# A nanobody against a Bradyrhizobium DUF982 protein

A phenylalanine in a loop near the N-terminus stood out at this site on a DUF982 domain-containing protein from Bradyrhizobium. Beside that loop lay a largely hydrophobic helical face. The effects described here were judged at the interface of computationally predicted structures, and neither structures nor outcomes were measured.

Target: MMTKRFAIRSDEPITVDTLERCLDCLAILMDQSPQGGEVYLAIFERLESELATAKAKEDMMERARVRAARFMQEHSIKK

Starting nanobody, numbered sequentially: QVQLVESGGGLVQPGGSLRLSCAASGSDDDTFLVGWYRQAPGEQRESVASMFLFGYTAYADSVKGRFTISRDNAKNTVALQMNSLKPEDTAVYYCHAFVRRGGRFESYWGQGTQVTVSS

Backbone model:
Amino acid sequence: MMTKRFAIRSDEPITVDTLERCLDCLAILMDQSPQGGEVYLAIFERLESELATAKAKEDMMERARVRAARFMQEHSIKK
Amino acid sequence: QVQLVESGGGLVQPGGSLRLSCAASGSDDDTFLVGWYRQAPGEQRESVASMFLFGYTAYADSVKGRFTISRDNAKNTVALQMNSLKPEDTAVYYCHAFVRRGGRFESYWGQGTQVTVSS
């Protein structure tokens, strides 16, 4: 089935992977812009902030998972 | 391939309004940005308004507060509402899409629509 869609997907999931792809895209667009891409700086800064937040959240969730697994193993808790 | 077709240009008096529309055709799974550029005679093409993933928008300083980019999901179009038009807004306006295809980024452009702001 051929879908003819205007191409912005504002509902795409916000993840580390998506944000990194978006930053790559915007960096390339800025580099190709004849006037240096300054119009896009506010978006670029916002995406960098969102990426840092997403990475910090992932790291925190992983640390919590490791602590839970260690506690369960050390106290012989079975699921 | 993405094909873009603009409409809505014309002649308007200073202080007037116009609404530009851009219809897209073709299959495109990885479009990151759609927007509007303009070019006046003897000048470089400049970004006017853009809509990026997650709904972020960007505007040239010269049009902030006067122009609004929006998307019409039902019609699969992107629009530029232009209010409080000034003679310096006179230009050919181009629809632009920035897409990812097979690991490369490509720009697609419409043919342009003339906007003239004059008495």
């Amino acid at each position: 089935m051929m879908t003819k869609r205007f191409a912005i997907r504002s509902d795409e999931p916000i993840t580390v992977d998506t944000l990194e792809r978006c930053l790559d895209c915007l960096a390339i667009l800025m580099d190709q812009s004849p006037q240096g891409g300054e119009v896009y700086l506010a978006i670029f800064e916002r995406l960098e902030s969102e990426l840092a937040t997403a990475k910090a959240k992932e790291d925190m969730m992983e640390r919590a998972r490791v602590r839970a697994a260690r506690f369960m193993q050390e106290h012989s808790i079975k699921k | 391939q993405v094909q873009l077709v603009e409409s809505g240009g014309g002649l308007v008096q200073p202080g007037g309004s116009l609404r530009l529309s851009c219809a897209a055709s073709g299959s495109d799974d990885d479009t990151f940005l759609v927007g509007w550029y303009r070019q006046a005679p003897g000048e470089q093409r400049e970004s006017v308004a853009s809509m990026f993933l997650f709904g972020y928008t960007a505007y040239a300083d010269s049009v902030k507060g006067r122009f609004t980019i929006s998307r019409d999901n039902a019609k699969n179009t992107v629009a530029l509402q232009m209010n409080s038009l000034k003679p310096e807004d006179t230009a050919v306006y181009y629809c632009h899409a920035f897409v990812r295809r097979g690991g490369r980024f490509e720009s697609y452009w419409g043919q342009g629509t003339q906007v003239t702001v004059s008495s």

Each round mutated the reference, meaning the best nanobody so far. Initially, CDR1 and nearby framework residues surrounded target Phe6, while CDR2 and CDR3 covered the helices.

## The loop margin and the helical face

Round 1, G26S with R100N, left predicted binding on par with the reference. Neither new residue kept a steady contact. Removing Arg100 ended a like-charge encounter with target Arg21, but without evident benefit.

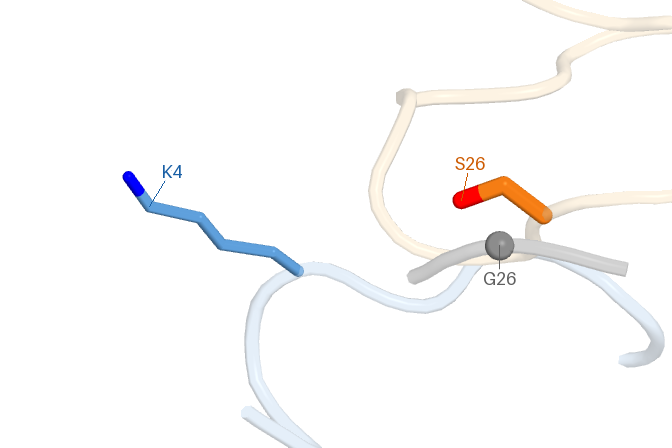
G26S near target Lys4, with the old side chain gray, the new one orange and target residues blue, as in all close-ups. Dashes in these pictures mark polar contacts in a single prediction; a bond that most other predictions lack is treated as absent in the text.

In round 2, A58M with F105I, the prediction was for weakened binding. Binder Ala58 had rested against target Val39 and Ile43, and binder Phe105 against target Cys25 and Ile28. The variant could not be placed reliably, so contacts offered no explanation.

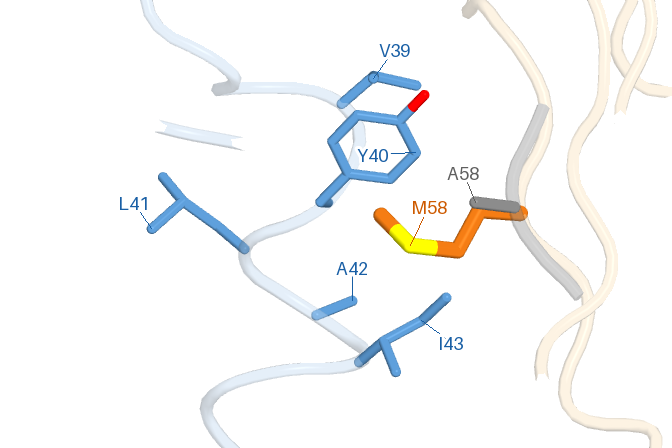
A58M laid onto the earlier pose, beside target residues Val39 to Ile43.

The round 3 variant, F54L with S107H, was predicted to bind more avidly and became the reference. Leu54 kept target Cys22 but gave up the phenylalanine's contacts with Glu12 and Ile14. Unlike serine, His107 reached target Gln32, whose amide suits a hydrogen-bonding partner. Either mutation could have helped.

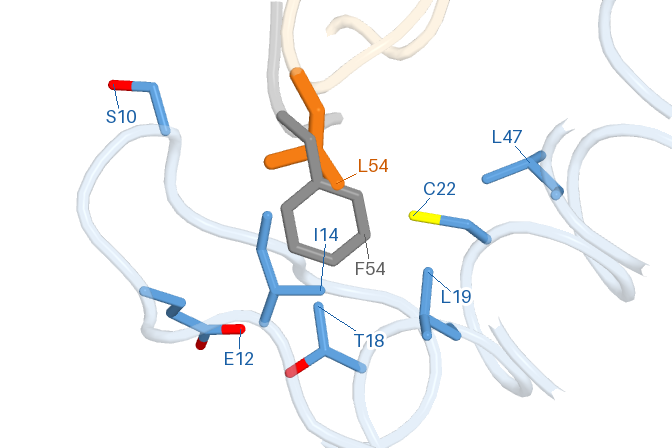
F54L among target residues including Glu12, Ile14 and Cys22.

## Around the target's N-terminal loop

Round 4, T31I with L53V, was likely an improvement, and both were kept. Thr31 had lacked a steady partner, whereas Ile31 lay against target Arg5 and Phe6 and formed a backbone hydrogen bond with Ala7. Position 53 traded target Cys22 for Phe6 while keeping Ile8. More aliphatic surface around the aromatic ring plausibly helped.

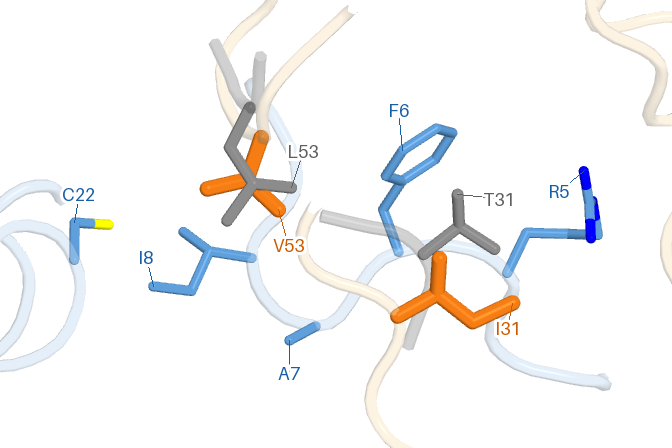
T31I and L53V near target Arg5, Phe6, Ala7, Ile8 and Cys22.

With F32Y and V34M in round 5, the predicted grip tightened, giving a new reference. Partners were unchanged: target Ala7 and Cys25 for Tyr32, and target Phe6 for Met34. However, binder Gly26, Ser27 and Ile31 gained backbone hydrogen bonds to target Arg5, suggesting a better-seated CDR1.

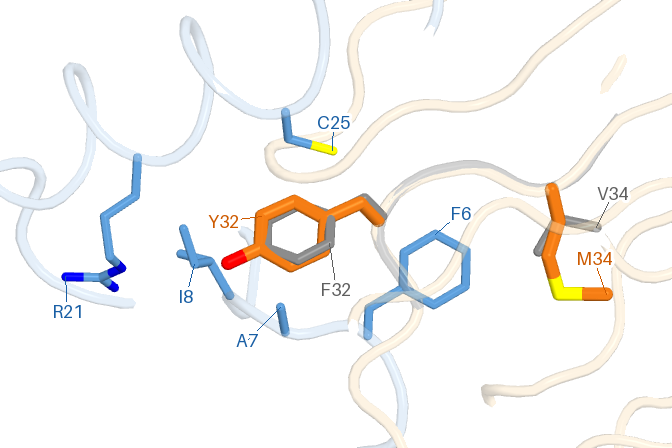
F32Y and V34M near target Phe6, Ala7 and Cys25.

Round 6, D30Y with H107S, was modelled as binding on par with the reference, which stayed. Position 30 moved from target Ala7 to Arg5, and the bonds from binder Gly26 and Ser27 disappeared. Ser107 lost the bond to target Gln32, hinting that it was dispensable, unless the tyrosine compensated.

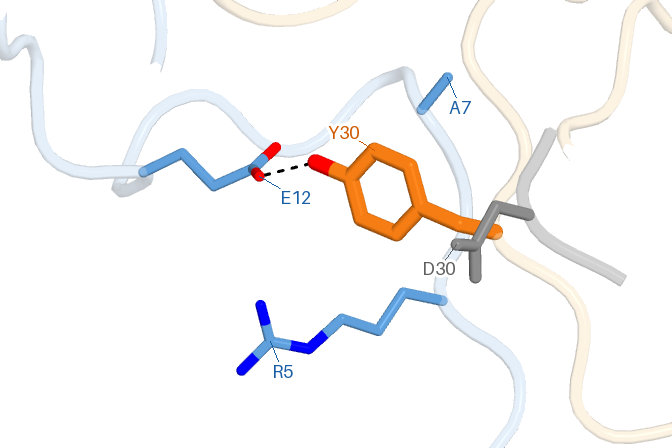
D30Y near target Arg5, Ala7 and Glu12.

For round 7, G26Y with L54A, the computed verdict was weaker binding. Tyr26 exchanged glycine's backbone bond to target Arg5 for a nonpolar contact there and a hydrogen bond to Thr3. Ala54 only grazed target Ile8, which leucine had covered, so it may have been too small.

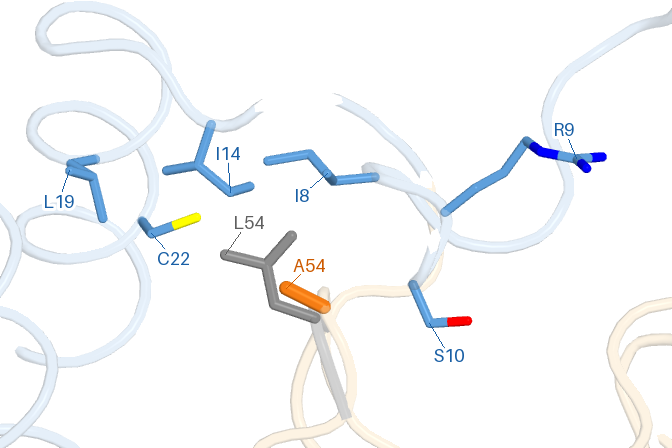
L54A near target Ile8, Arg9, Ser10 and Ile14.

## CDR3 on the helix

The round 8 variant, D29T with F98W, was expected to bind about as well as the reference and was dropped. Position 29 remained peripheral. Trp98 kept target Ile28 and Leu29, reached Gln32 and hydrogen-bonded to the Cys25 backbone. Lost bonds from binder Ser27 and His107 perhaps offset this.

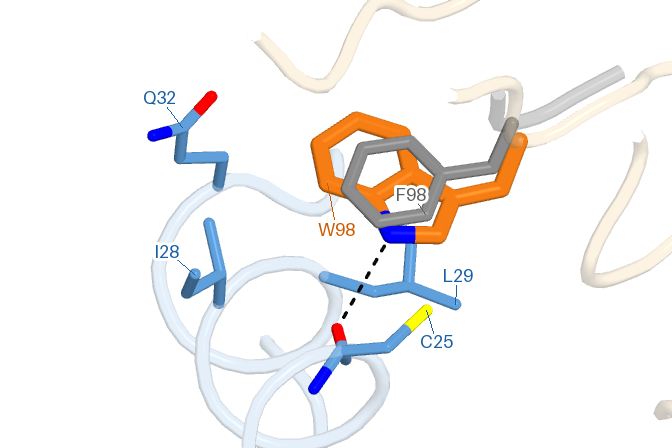
F98W beside target Cys25, Ile28, Leu29 and Gln32.

Round 9, F98R with F105Y, was likely a large setback. Tyr105 retained target Cys25 and Ile28. Arg98 kept target Leu29 and bonded to Gln32, but abandoned Cys25 and Ile28, and CDR1 lost its backbone bonds to target Arg5. A charge probably suited this hydrophobic patch poorly, though it was not tested alone.

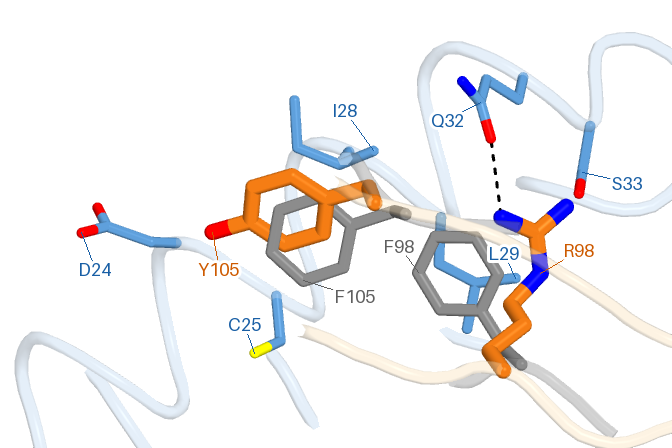
F98R and F105Y beside target Cys25, Ile28, Leu29 and Gln32.

## CDR2 and its CDR1 neighbors

With V53L and Y56F in round 10, the modelled grip loosened. Leu53 added target Ala7 and Cys22 to valine's partners, and Phe56 added target Glu50 to Ile43, Arg46 and Leu47. These gains did not explain the result, although tyrosine's hydroxyl may have suited that charged edge better.

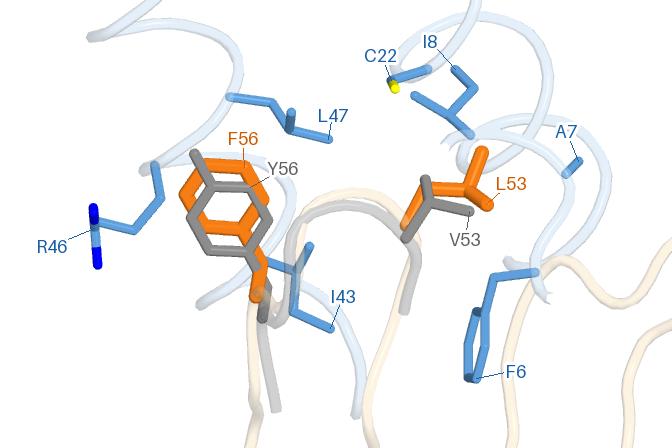
V53L and Y56F near target Phe6, Ile8, Cys22, Ile43, Arg46 and Leu47.

Round 11, D30E with S50R, presumably made the binder far inferior. Glu30 kept target Ala7, while Arg50 pressed against target Tyr40, which serine had only brushed. CDR1 shifted contacts from target Arg5 toward Lys4. The bulky, charged arginine was the more drastic change and the likelier cause.

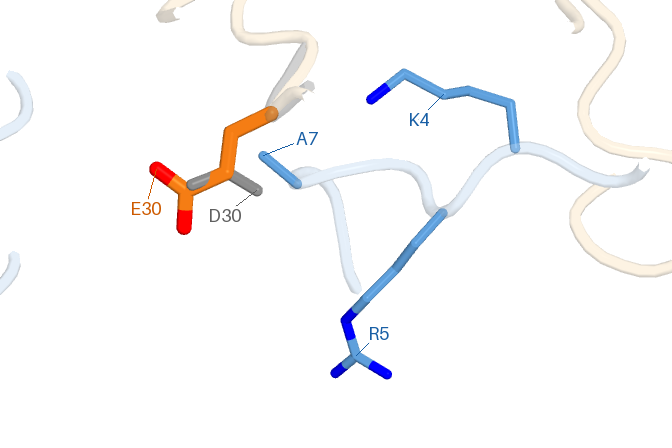
D30E near target Lys4, Arg5 and Ala7.

In round 12, Y32R with F52H, the prediction was for improved binding, and this became the reference. Arg32 gave up tyrosine's contacts with target Ala7 and Cys25. His52 kept target Cys22, Ile43 and Leu47 but released Cys25 and Leu26. These losses did not explain the gain. Smaller histidine may have let CDR2 settle, since binder Ser50, Leu54 and Tyr56 picked up target Tyr40, Cys22 and Glu50, respectively.

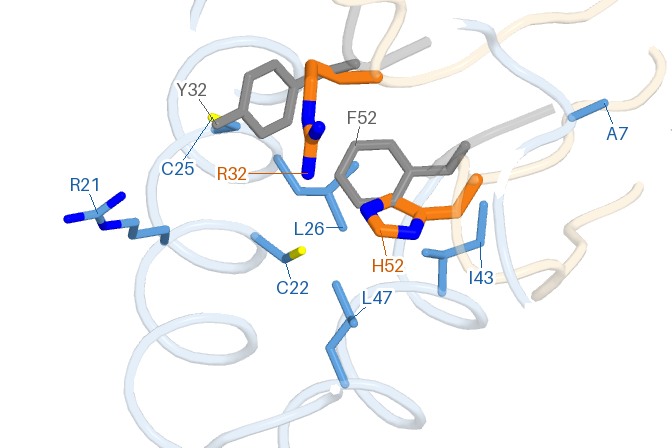
Y32R and F52H near target Ala7, Cys22, Cys25, Leu26, Ile43 and Leu47.

The round 13 variant, V53I with L54F, was predicted to bind far less avidly. The pose shifted. Position 53 lost target Phe6, as did binder Met34 and Met51, and Phe54 left leucine's place against target Ile14 and Cys22. Together, the larger side chains apparently did not fit.

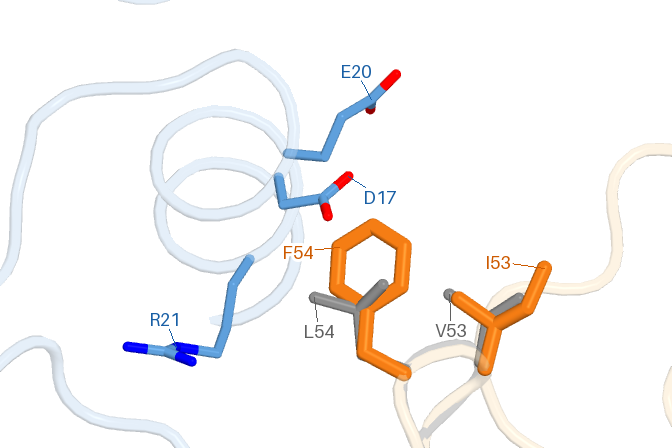
V53I and L54F, with the old binder laid onto the new pose, near target Asp17, Glu20 and Arg21.

Round 14, V53Y with F105W, was likely a wash, and neither was kept. Tyr53 extended from target Phe6 to Ala7, Ile8 and Cys22, while Trp105 covered the same target Cys25 and Ile28 as before. Extra bulk appeared tolerated but unrewarded.

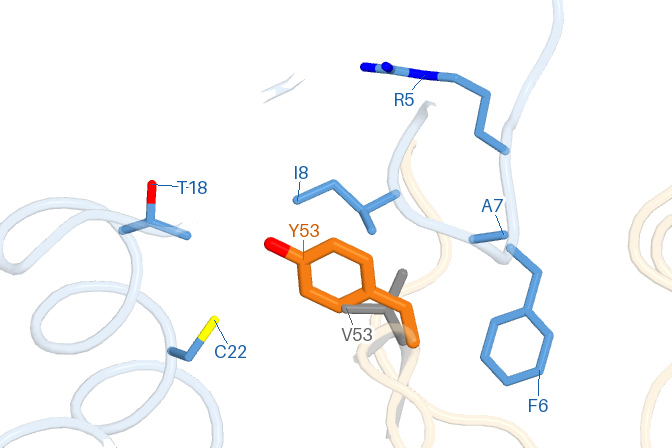
V53Y near target Phe6, Ala7, Ile8 and Cys22.

With D30E and V53L in round 15, the predicted grip was no tighter or looser, so the reference stood. Glu30 leaned on target Lys4, which aspartate had only skimmed, and Leu53 added target Ile8. This cast more suspicion on S50R and Y56F in earlier rounds, although the background had since changed.

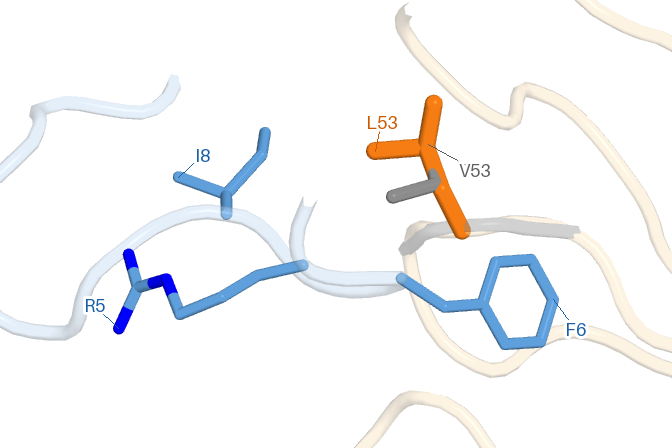
V53L beside target Arg5, Phe6 and Ile8.

## CDR1 along the target loop

Round 16, D29F with D30T, presumably left the binder far inferior. The aspartates had hovered near target Lys4 and Arg5, and their replacements made no steady contact. Binder Arg71 lost its bond to the target Phe6 backbone. Changing either aspartate had been tolerated in other pairings, so perhaps some negative charge was needed near this basic stretch.

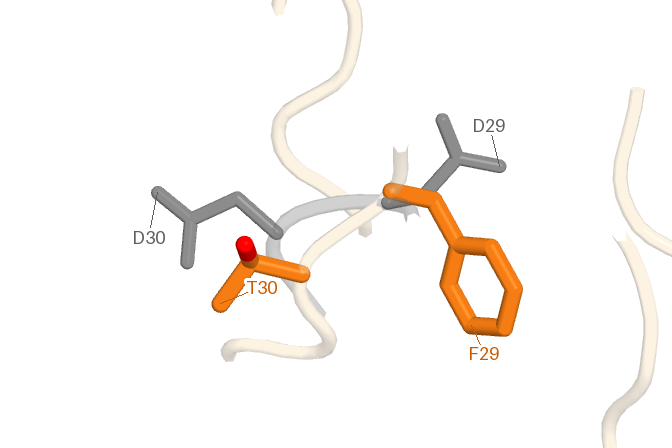
D29F and D30T, with the old binder laid onto the new pose and no target residue close enough to draw.

For round 17, I31K with T57A, the computed verdict was weaker binding. Position 57 stayed marginal, but Lys31 lost isoleucine's contact with target Phe6, and binder Met51 and Asn76 also let go of that residue. Lysine was plausibly a poor partner for an aromatic ring amid positive charges.

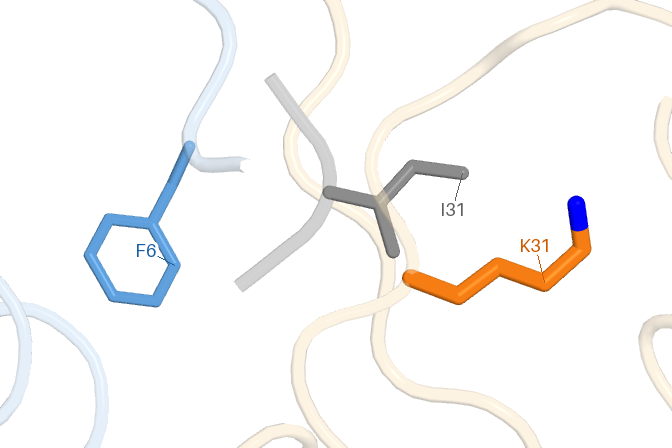
I31K beside target Phe6.

The round 18 variant, I31T with H52F, was expected to bind less avidly. Thr31 still touched target Phe6, Phe52 regained target Cys25 and Leu26, and binder Arg32 formed a salt bridge with target Glu12. Yet the pose shifted and binder Met51 and Val53 lost Phe6, which may have outweighed those gains.

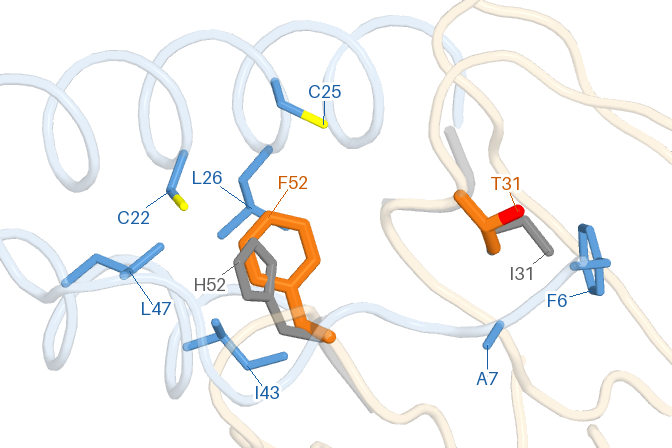
I31T and H52F near target Phe6, Cys22, Cys25, Leu26, Ile43 and Leu47.

## The whole interface

The best design came from round 12 and was predicted to bind far better than the start, with a confidently modelled interface. It carried T31I, F32R, V34M, F52H, L53V, F54L and S107H.

Final nanobody: QVQLVESGGGLVQPGGSLRLSCAASGSDDDIRLMGWYRQAPGEQRESVASMHVLGYTAYADSVKGRFTISRDNAKNTVALQMNSLKPEDTAVYYCHAFVRRGGRFEHYWGQGTQVTVSS

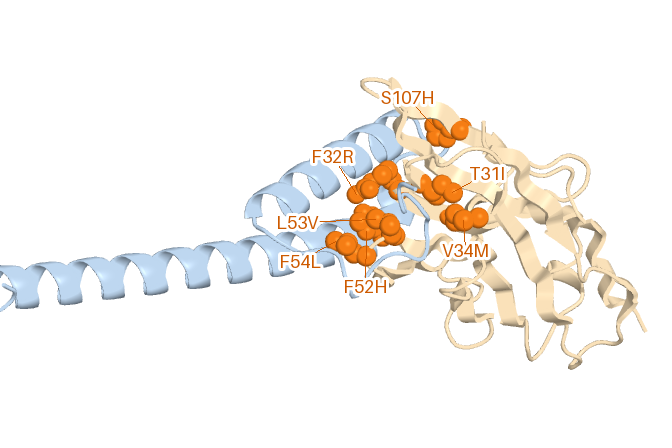
The final complex, with the target pale blue, the binder pale orange and side chains differing from the start as orange spheres.

Since mutations came in pairs, individual preferences remained inferences. The predictions favored enclosing target Phe6 with nonpolar binder residues (Ile31, Met34, Met51, Val53 and Val78), while binder Arg71 and Asn76 hydrogen-bonded to its backbone. On the helices, they favored binder His52 against target Cys22, Ile43 and Leu47, a mid-sized leucine at 54, tyrosine at 56, and aromatics at 98 and 105 over target Ile28 and its neighbors.

The predictions disfavored positive charges at binder positions 31, 50 and 98, removing both aspartates at 29 and 30, and added bulk that came at the expense of the enclosure around target Phe6.